Interviewer: The target is a SnoaL-like domain-containing protein, or possibly one domain of it: MTETTGKALAVARIYAEAIASKDVNKIMSVSAEDVICTSPLGQIGGAAAFRGFQEGFAKMIKKVTVVAVFGDDEHAVIVYDADTHPVANAVVAEHLVVNNGKIATTRVIYDASPFAAYVASLQAQH

The starting design is an 82-residue minibinder: SLGSKEEYVAQAEAIESDEDLVNFLEDVMNNDPENDDAIDAVMAIVIRRLKDDKEPAAIDEFEEIFMPGIPAEILLKLIRQQ

In silico complex, binder last:
């Protein structure tokens, strides 16, 4: 029997390590051609756009420290600390859905509360 | 590192065009990627100038180089809140 327990977990470990080492080719090797990345800033679809985003992020990284990786055969969550040139000490989580050994979707979650509060205050005009 | 922070900062401060300044930042990152102190210093200059920019052309250039797929309006708001 060739059933793989923790298949998304295994992919997530590769993905998290590739982010920390700035290995965009490795990131793309575990990403679907039609990967969808959703973040507080918007949605990116397809491998070409995802590579562009990951290359930009890799340029911004001073150090990424993987905090935790969890998952099963379909879903995974990674948590990492990102020290970047424009923003120090960002905490990031990503929820991954993995199909056929490839990341089908990632939902990027980070604390945007200073931005969210600022935008809310302008829009409320109170 | 291949250059001093002070030399990069002086070059950045001499650049009048915000679009050219963003391109200079990319050049420093590509040519001297391990010089964290210099990149931080040039990045701070870029962010400061982009916070005051009423026209989004330099924000568009920054997005195209570093954060493709993120609308310039959103990126501008993030930069201005730092």
């Amino acid at each position: 029997m060739t059933e793989t327990t923790g298949k998304a977990l295994a992919v997530a470990r590769i993905y998290a390590e590739a982010i920390a080492s700035k290995d965009v080719n490795k990131i793309m090797s575990v990403s679907a051609e039609d990967v969808i990345c959703t973040s507080p800033l918007g949605q990116i679809g397809g491998a070409a756009a995802f590579r562009g985003f990951q290359e930009g992020f890799a340029k911004m990284i001073k150090k990424v420290t993987v905090v935790a990786v969890f998952g099963d055969d379909e879903h995974a969550v990674i948590v990492y600390d990102a020290d970047t040139h424009p923003v120090a000490n960002a905490v990031v989580a990503e929820h991954l859905v993995v199909n056929n050994g490839k990341i089908a979707t990632t939902r990027v979650i980070y604390d945007a509360s200073p931005f969210a509060a600022y935008v809310a205050s302008l829009q409320a005009q109170h | 590192s291949l250059g001093s922070k002070e030399e990069y900062v002086a070059q950045a401060e001499a650049i009048e065009s915000d679009e050219d300044l963003v391109n200079f930042l990319e050049d420093v990152m590509n040519n001297d990627p391990e010089n964290d102190d210099a990149i931080d210093a040039v990045m701070a200059i870029v962010i400061r100038r982009l916070k005051d920019d009423k026209e989004p052309a330099a924000i568009d250039e920054f997005e195209e180089i570093f954060m493709p797929g993120i609308p310039a309006e959103i990126l501008l708001k993030l930069i201005r809140q730092q």

Where do they meet?

Designer: Binder helices 2 to 4 face the target's K59, M60, K62, H85 and P86. The following loop and helix 5 cover a largely nonpolar patch at target L41, G52, F53 and F115. All structures, and all verdicts on how a change affects binding, are computed rather than measured.

Interviewer: What does E to D at position 26 do?

Designer: E26, in helix 2, forms a salt bridge with target K59. The variant ranks level with the parent, meaning the best design so far, and only higher-ranking variants are carried forward. Aspartate keeps the bridge, so either acid seems able to reach.

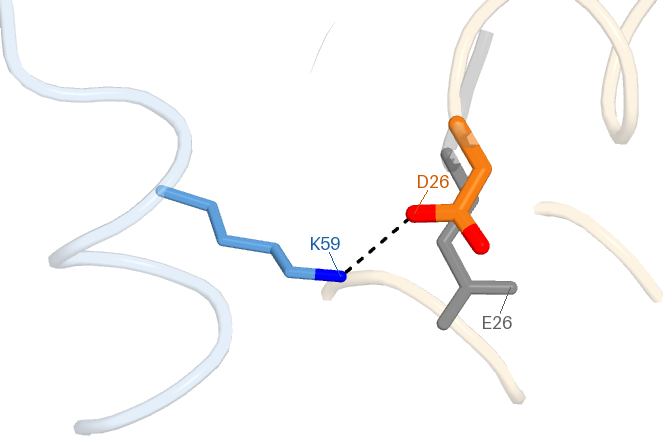
E to D at position 26 beside target K59, with the old side chain gray, the new one orange and target residues blue. Dashes in these pictures mark polar contacts in a single prediction; the discussion ignores those that don't recur across predictions.

Interviewer: What about D to E at position 36, D to N at position 40 and F to E at position 66?

Designer: In helix 3, D36 rests against target K62 and H85, while D40 makes a salt bridge to that lysine and a hydrogen bond to that histidine. F66, in helix 4, lies against target K59 and M60. This combination ranks lower and cannot be placed reliably on the target. Neutralizing a paired acid or putting charge into a nonpolar contact could hurt, but this round cannot separate the replacements.

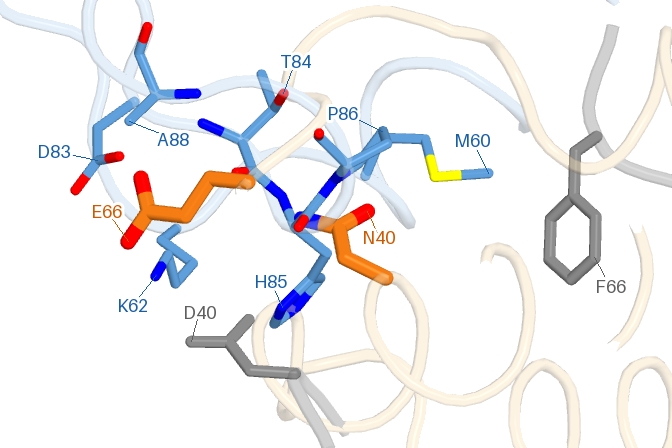
F to E at position 66 and D to N at position 40, overlaid on the parent's pose near target M60, K62, H85 and P86.

Interviewer: And N to E at position 30, D to E at position 40 and L to F at position 78?

Designer: N30, in helix 2, grazes target K59, D40 bonds with target K62 and H85, and L78, in helix 5, meets target L41 and F115. The ranking falls, and the bound arrangement is uncertain. A longer acid might misalign the bonds at position 40, though either other replacement could be responsible.

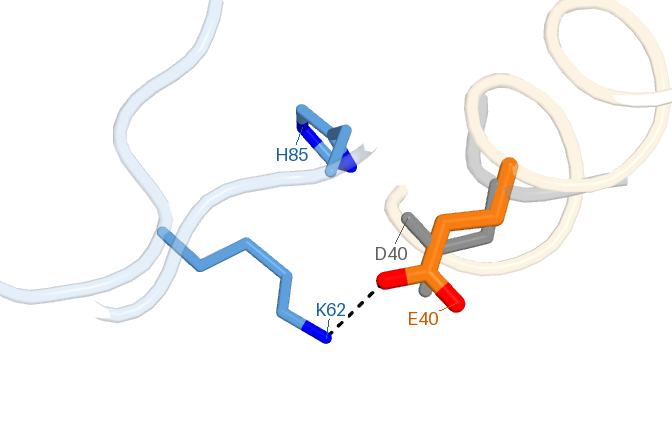
D to E at position 40, with target K62 and H85.

Interviewer: How does F to W at position 62 fare?

Designer: F62, in helix 4, contacts target M60. The rank hardly moves. Tryptophan keeps that contact, but the binder shifts: its K77 reaches target Y118 while its L78 leaves target L41. The gain and loss may cancel.

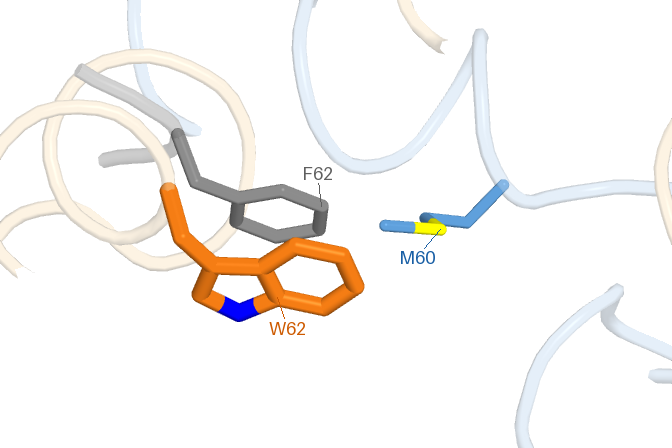
F to W at position 62, with target M60.

Interviewer: And Q to S at position 81?

Designer: Q81, in helix 5, only brushes target Y118. The variant ranks about the same. Serine has similarly faint contact with target A116, suggesting that this position contributes little.

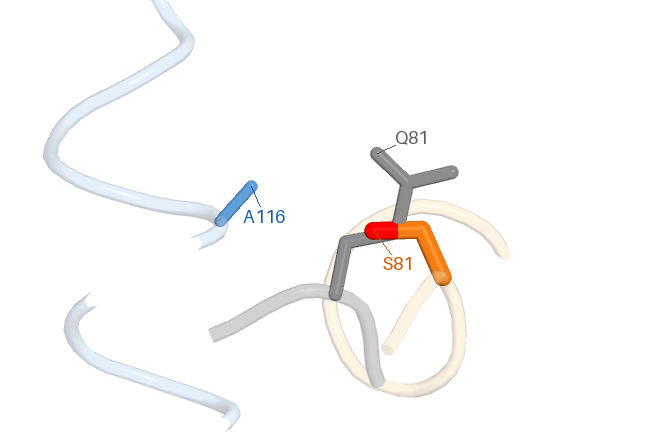
Q to S at position 81 near target A116, with the old binder overlaid on the new pose.

Interviewer: What comes of I to V at position 70?

Designer: I70, in the loop before helix 5, leans on target L41. The ranking is essentially unchanged. Valine is a carbon smaller but still reaches that leucine, so the missing carbon probably does little in this pose.

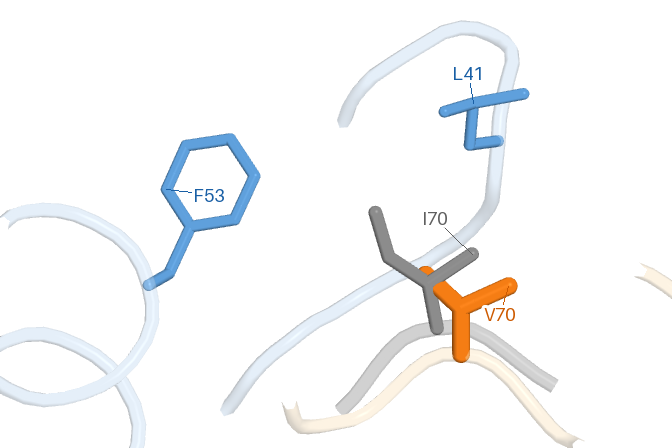
I to V at position 70, with target L41 and F53.

Interviewer: What about L to G at position 78?

Designer: L78 sits against target L41 and F115. Glycine ranks roughly even with the parent, although its pose is uncertain. The contacts don't explain why losing the side chain is tolerated.

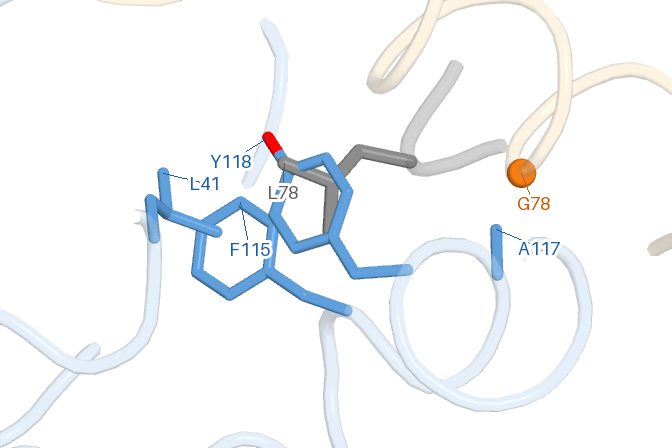
L to G at position 78, with target L41, F115, A117 and Y118.

Interviewer: And D to E at position 36 alone?

Designer: D36 nestles against target K62 and H85. Glutamate ranks lower, with no dependable placement. Since the charge is unchanged, the extra length may fit poorly. This replacement could also account for some of the second round's drop.

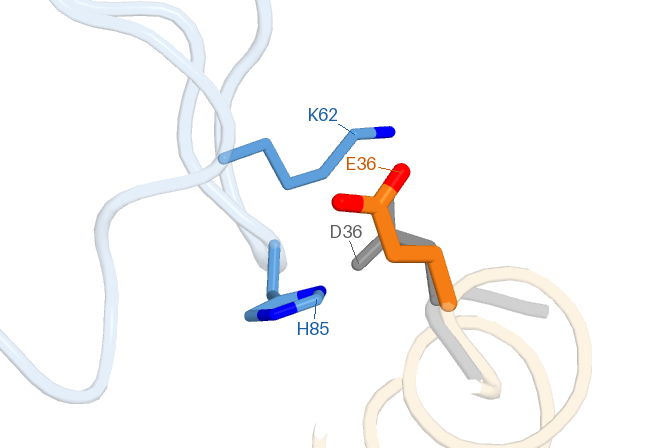
D to E at position 36, with target K62 and H85.

Interviewer: What happens with I to T at position 39, M to H at position 43 and Q to T at position 81?

Designer: In helix 3, I39 touches target H85 and M43 contacts target M60 and P86, while Q81 skims target Y118. Together the replacements rank lower and leave the pose unresolved. More polar side chains at 39 and 43 may spoil nonpolar packing, but neither is tested alone.

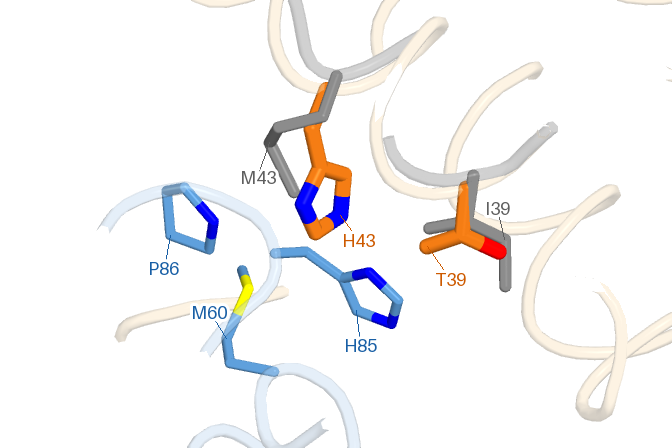
M to H at position 43 and I to T at position 39, overlaid on the parent's pose near target M60, H85 and P86.

Interviewer: And M to G at position 67?

Designer: M67, in the loop after helix 4, makes only glancing contact with target L41. This variant ranks far higher and becomes the parent. Glycine itself just grazes target G52 and G56, but the binder resettles. Its I47 gains contact with target L122, I70 with target Y110 and P71 with target F57, while L78 leaves target L41. Glycine's small size and backbone freedom probably let neighboring residues fit more closely.

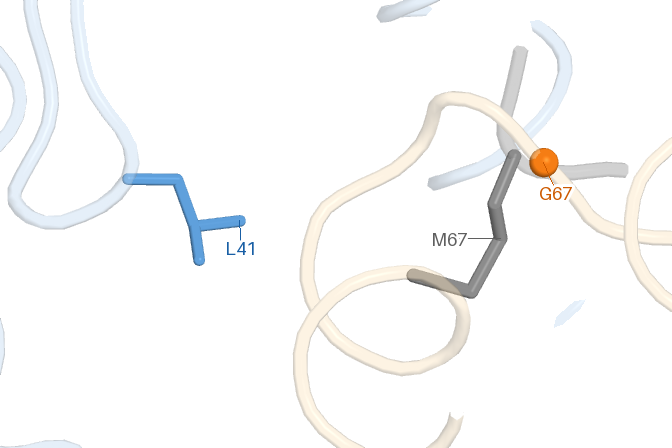
M to G at position 67, with target L41.

Interviewer: What does E to L at position 73 do to that parent?

Designer: E73, in helix 5, lies against target L41. Leucine ranks lower, despite touching the same residue. That contact doesn't explain the drop, though the surroundings may suit a polar side chain.

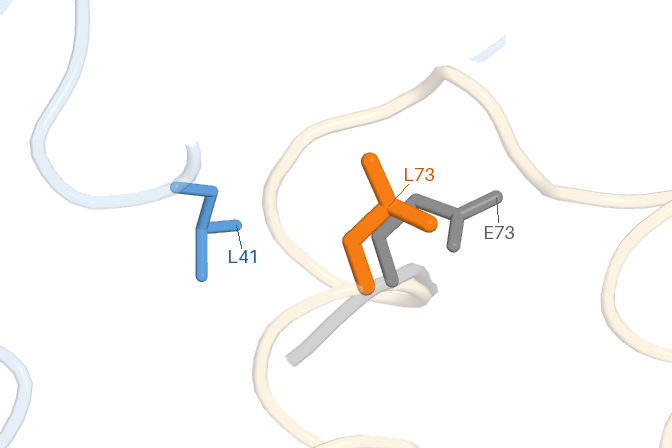
E to L at position 73, with target L41.

Interviewer: How about A to N at position 44, P to Y at position 68 and I to T at position 70?

Designer: A44, in helix 3, brushes target Y118 and L122. In the loop, P68 covers target G52 and F53, and I70 now meets target F53 and Y110. The rank holds about steady. N44 hydrogen-bonds to target Y118, Y68 only skims target I44 and F53, and T70 contacts target F53 and G56. Among other shifts, binder K51 gains target L122 and binder M43 loses target M60, so opposing effects may balance.

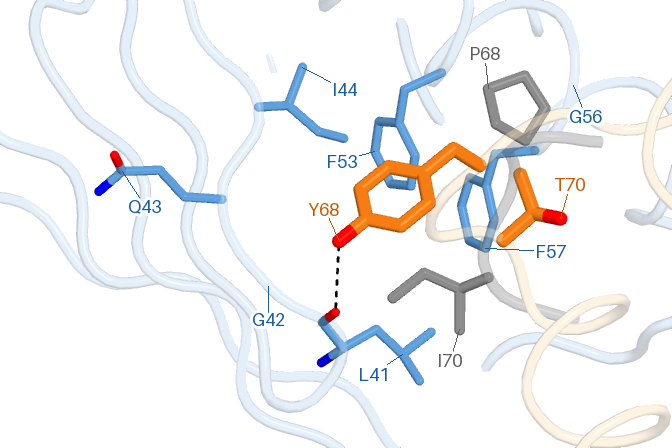
I to T at position 70 and P to Y at position 68, with target residues including I44, F53 and G56.

Interviewer: And D to I at position 40?

Designer: D40 still has its salt bridge to target K62 and hydrogen bond to target H85. Isoleucine ranks far lower, and no trustworthy pose emerges. Its side chain can make neither bond, which is the likely cost. The earlier combinations containing asparagine or glutamate here are also consistent with a preference for a short acid.

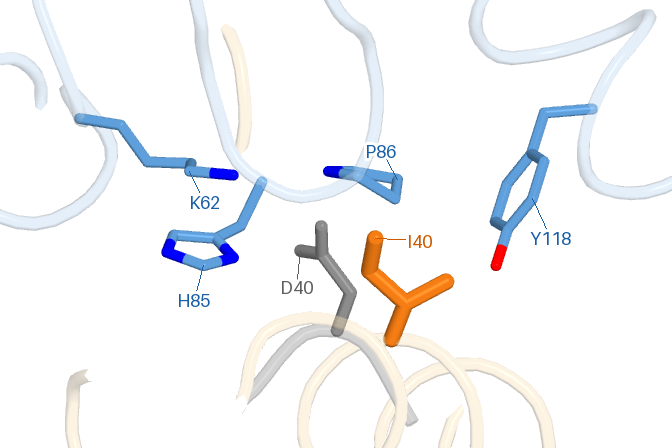
D to I at position 40, with target K62, H85, P86 and Y118.

Interviewer: What about I to T at position 47, P to I at position 68 and L to K at position 75?

Designer: I47, in helix 3, contacts target Y118 and L122, and P68 rests on target G52 and F53. L75, in helix 5, meets target P86, F115 and Y118. The result ranks far below the parent, without a clear bound arrangement. Burying lysine's charge could be costly, as could losing isoleucine's packing or proline's rigidity, but their shares are unknown.

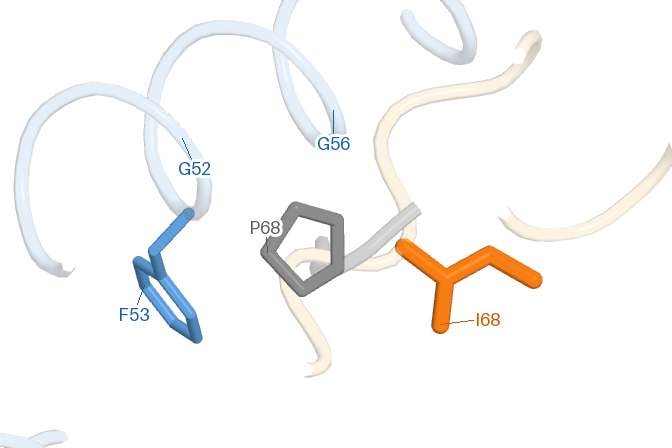
P to I at position 68, overlaid on the parent's pose near target G52, F53 and G56.

Interviewer: And I to M at position 70?

Designer: I70 touches target F53 and Y110. Methionine ranks higher and is carried forward. It lies against target F57, Y110 and F115. Binder A44 and I74 gain target L122 and A112 respectively, while P71 loses target F57 and L75 loses target Y118. A long, flexible side chain plausibly reaches among these aromatic rings better than branched isoleucine, valine or threonine.

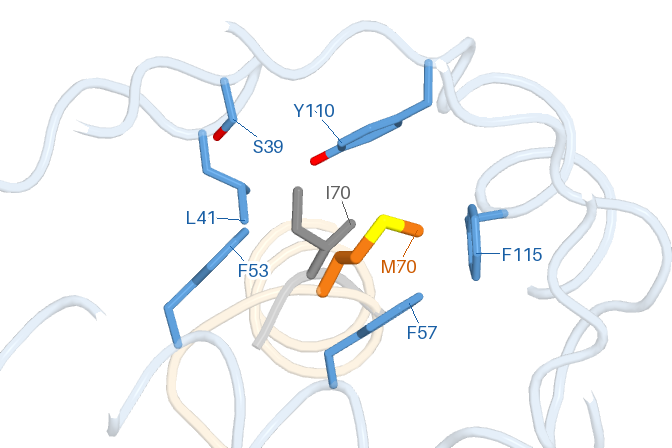
I to M at position 70, with target residues including F53, F57, Y110 and F115.

Interviewer: What comes of E to D at position 26, K to L at position 51 and K to H at position 77?

Designer: In this parent, E26 has no consistent target contact. K51, in helix 3, meets target V119 and Q123, and K77, in helix 5, grazes target L41. The trio ranks higher and is kept. D26 forms a salt bridge with target K59, L51 retains the lysine's partners, and H77 settles against target L41. Nearby, binder N30 gains a hydrogen bond to target K59 as the backbone of binder I65 loses one. Leucine may suit the target's valine better, but no replacement can take the credit alone, and D26 was neutral earlier.

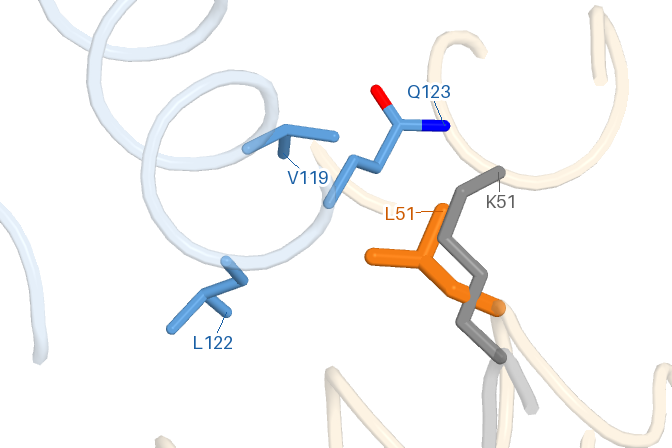
K to L at position 51, with target V119, L122 and Q123.

Interviewer: Which design ranks highest overall?

Designer: That one, with this sequence: SLGSKEEYVAQAEAIESDEDLVNFLDDVMNNDPENDDAIDAVMAIVIRRLLDDKEPAAIDEFEEIFGPGMPAEILLHLIRQQ

It carries D26, L51, G67, M70 and H77, ranks far higher than the start, and has a confidently predicted interface.

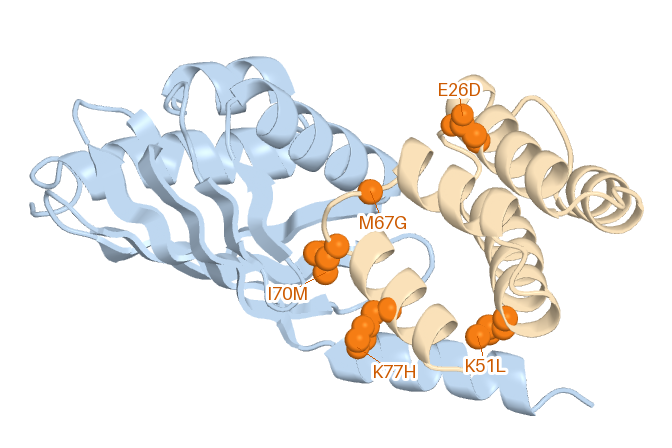
The whole final complex, with the target pale blue, the binder pale orange and side chains that differ from the start as orange spheres.

Interviewer: So what does this target want from a binder?

Designer: The predictions favor short acids at binder positions 36 and 40, facing target K62 and H85. In the loop they favor glycine at 67 and methionine at 70, which reaches target F57, V92, Y110 and F115. Position 73 does better with glutamate than leucine, and in the final model it hydrogen-bonds to target S39 and Y110.

Nonpolar binder residues fill out the modelled interface, though the evidence for them comes from combined replacements. I39, M43 and F66 cover the area around target M60, H85 and P86, while I47, L51 and L75 line the target helix bearing F115, Y118 and V119. Positions 62, 78 and 81 tolerate the single replacements made in the starting design.

The predictions argue against lengthening the acid at 36, making 40 or 73 hydrophobic and, less certainly, putting polar or charged side chains into the nonpolar contacts at 39, 43, 47, 66 and 75.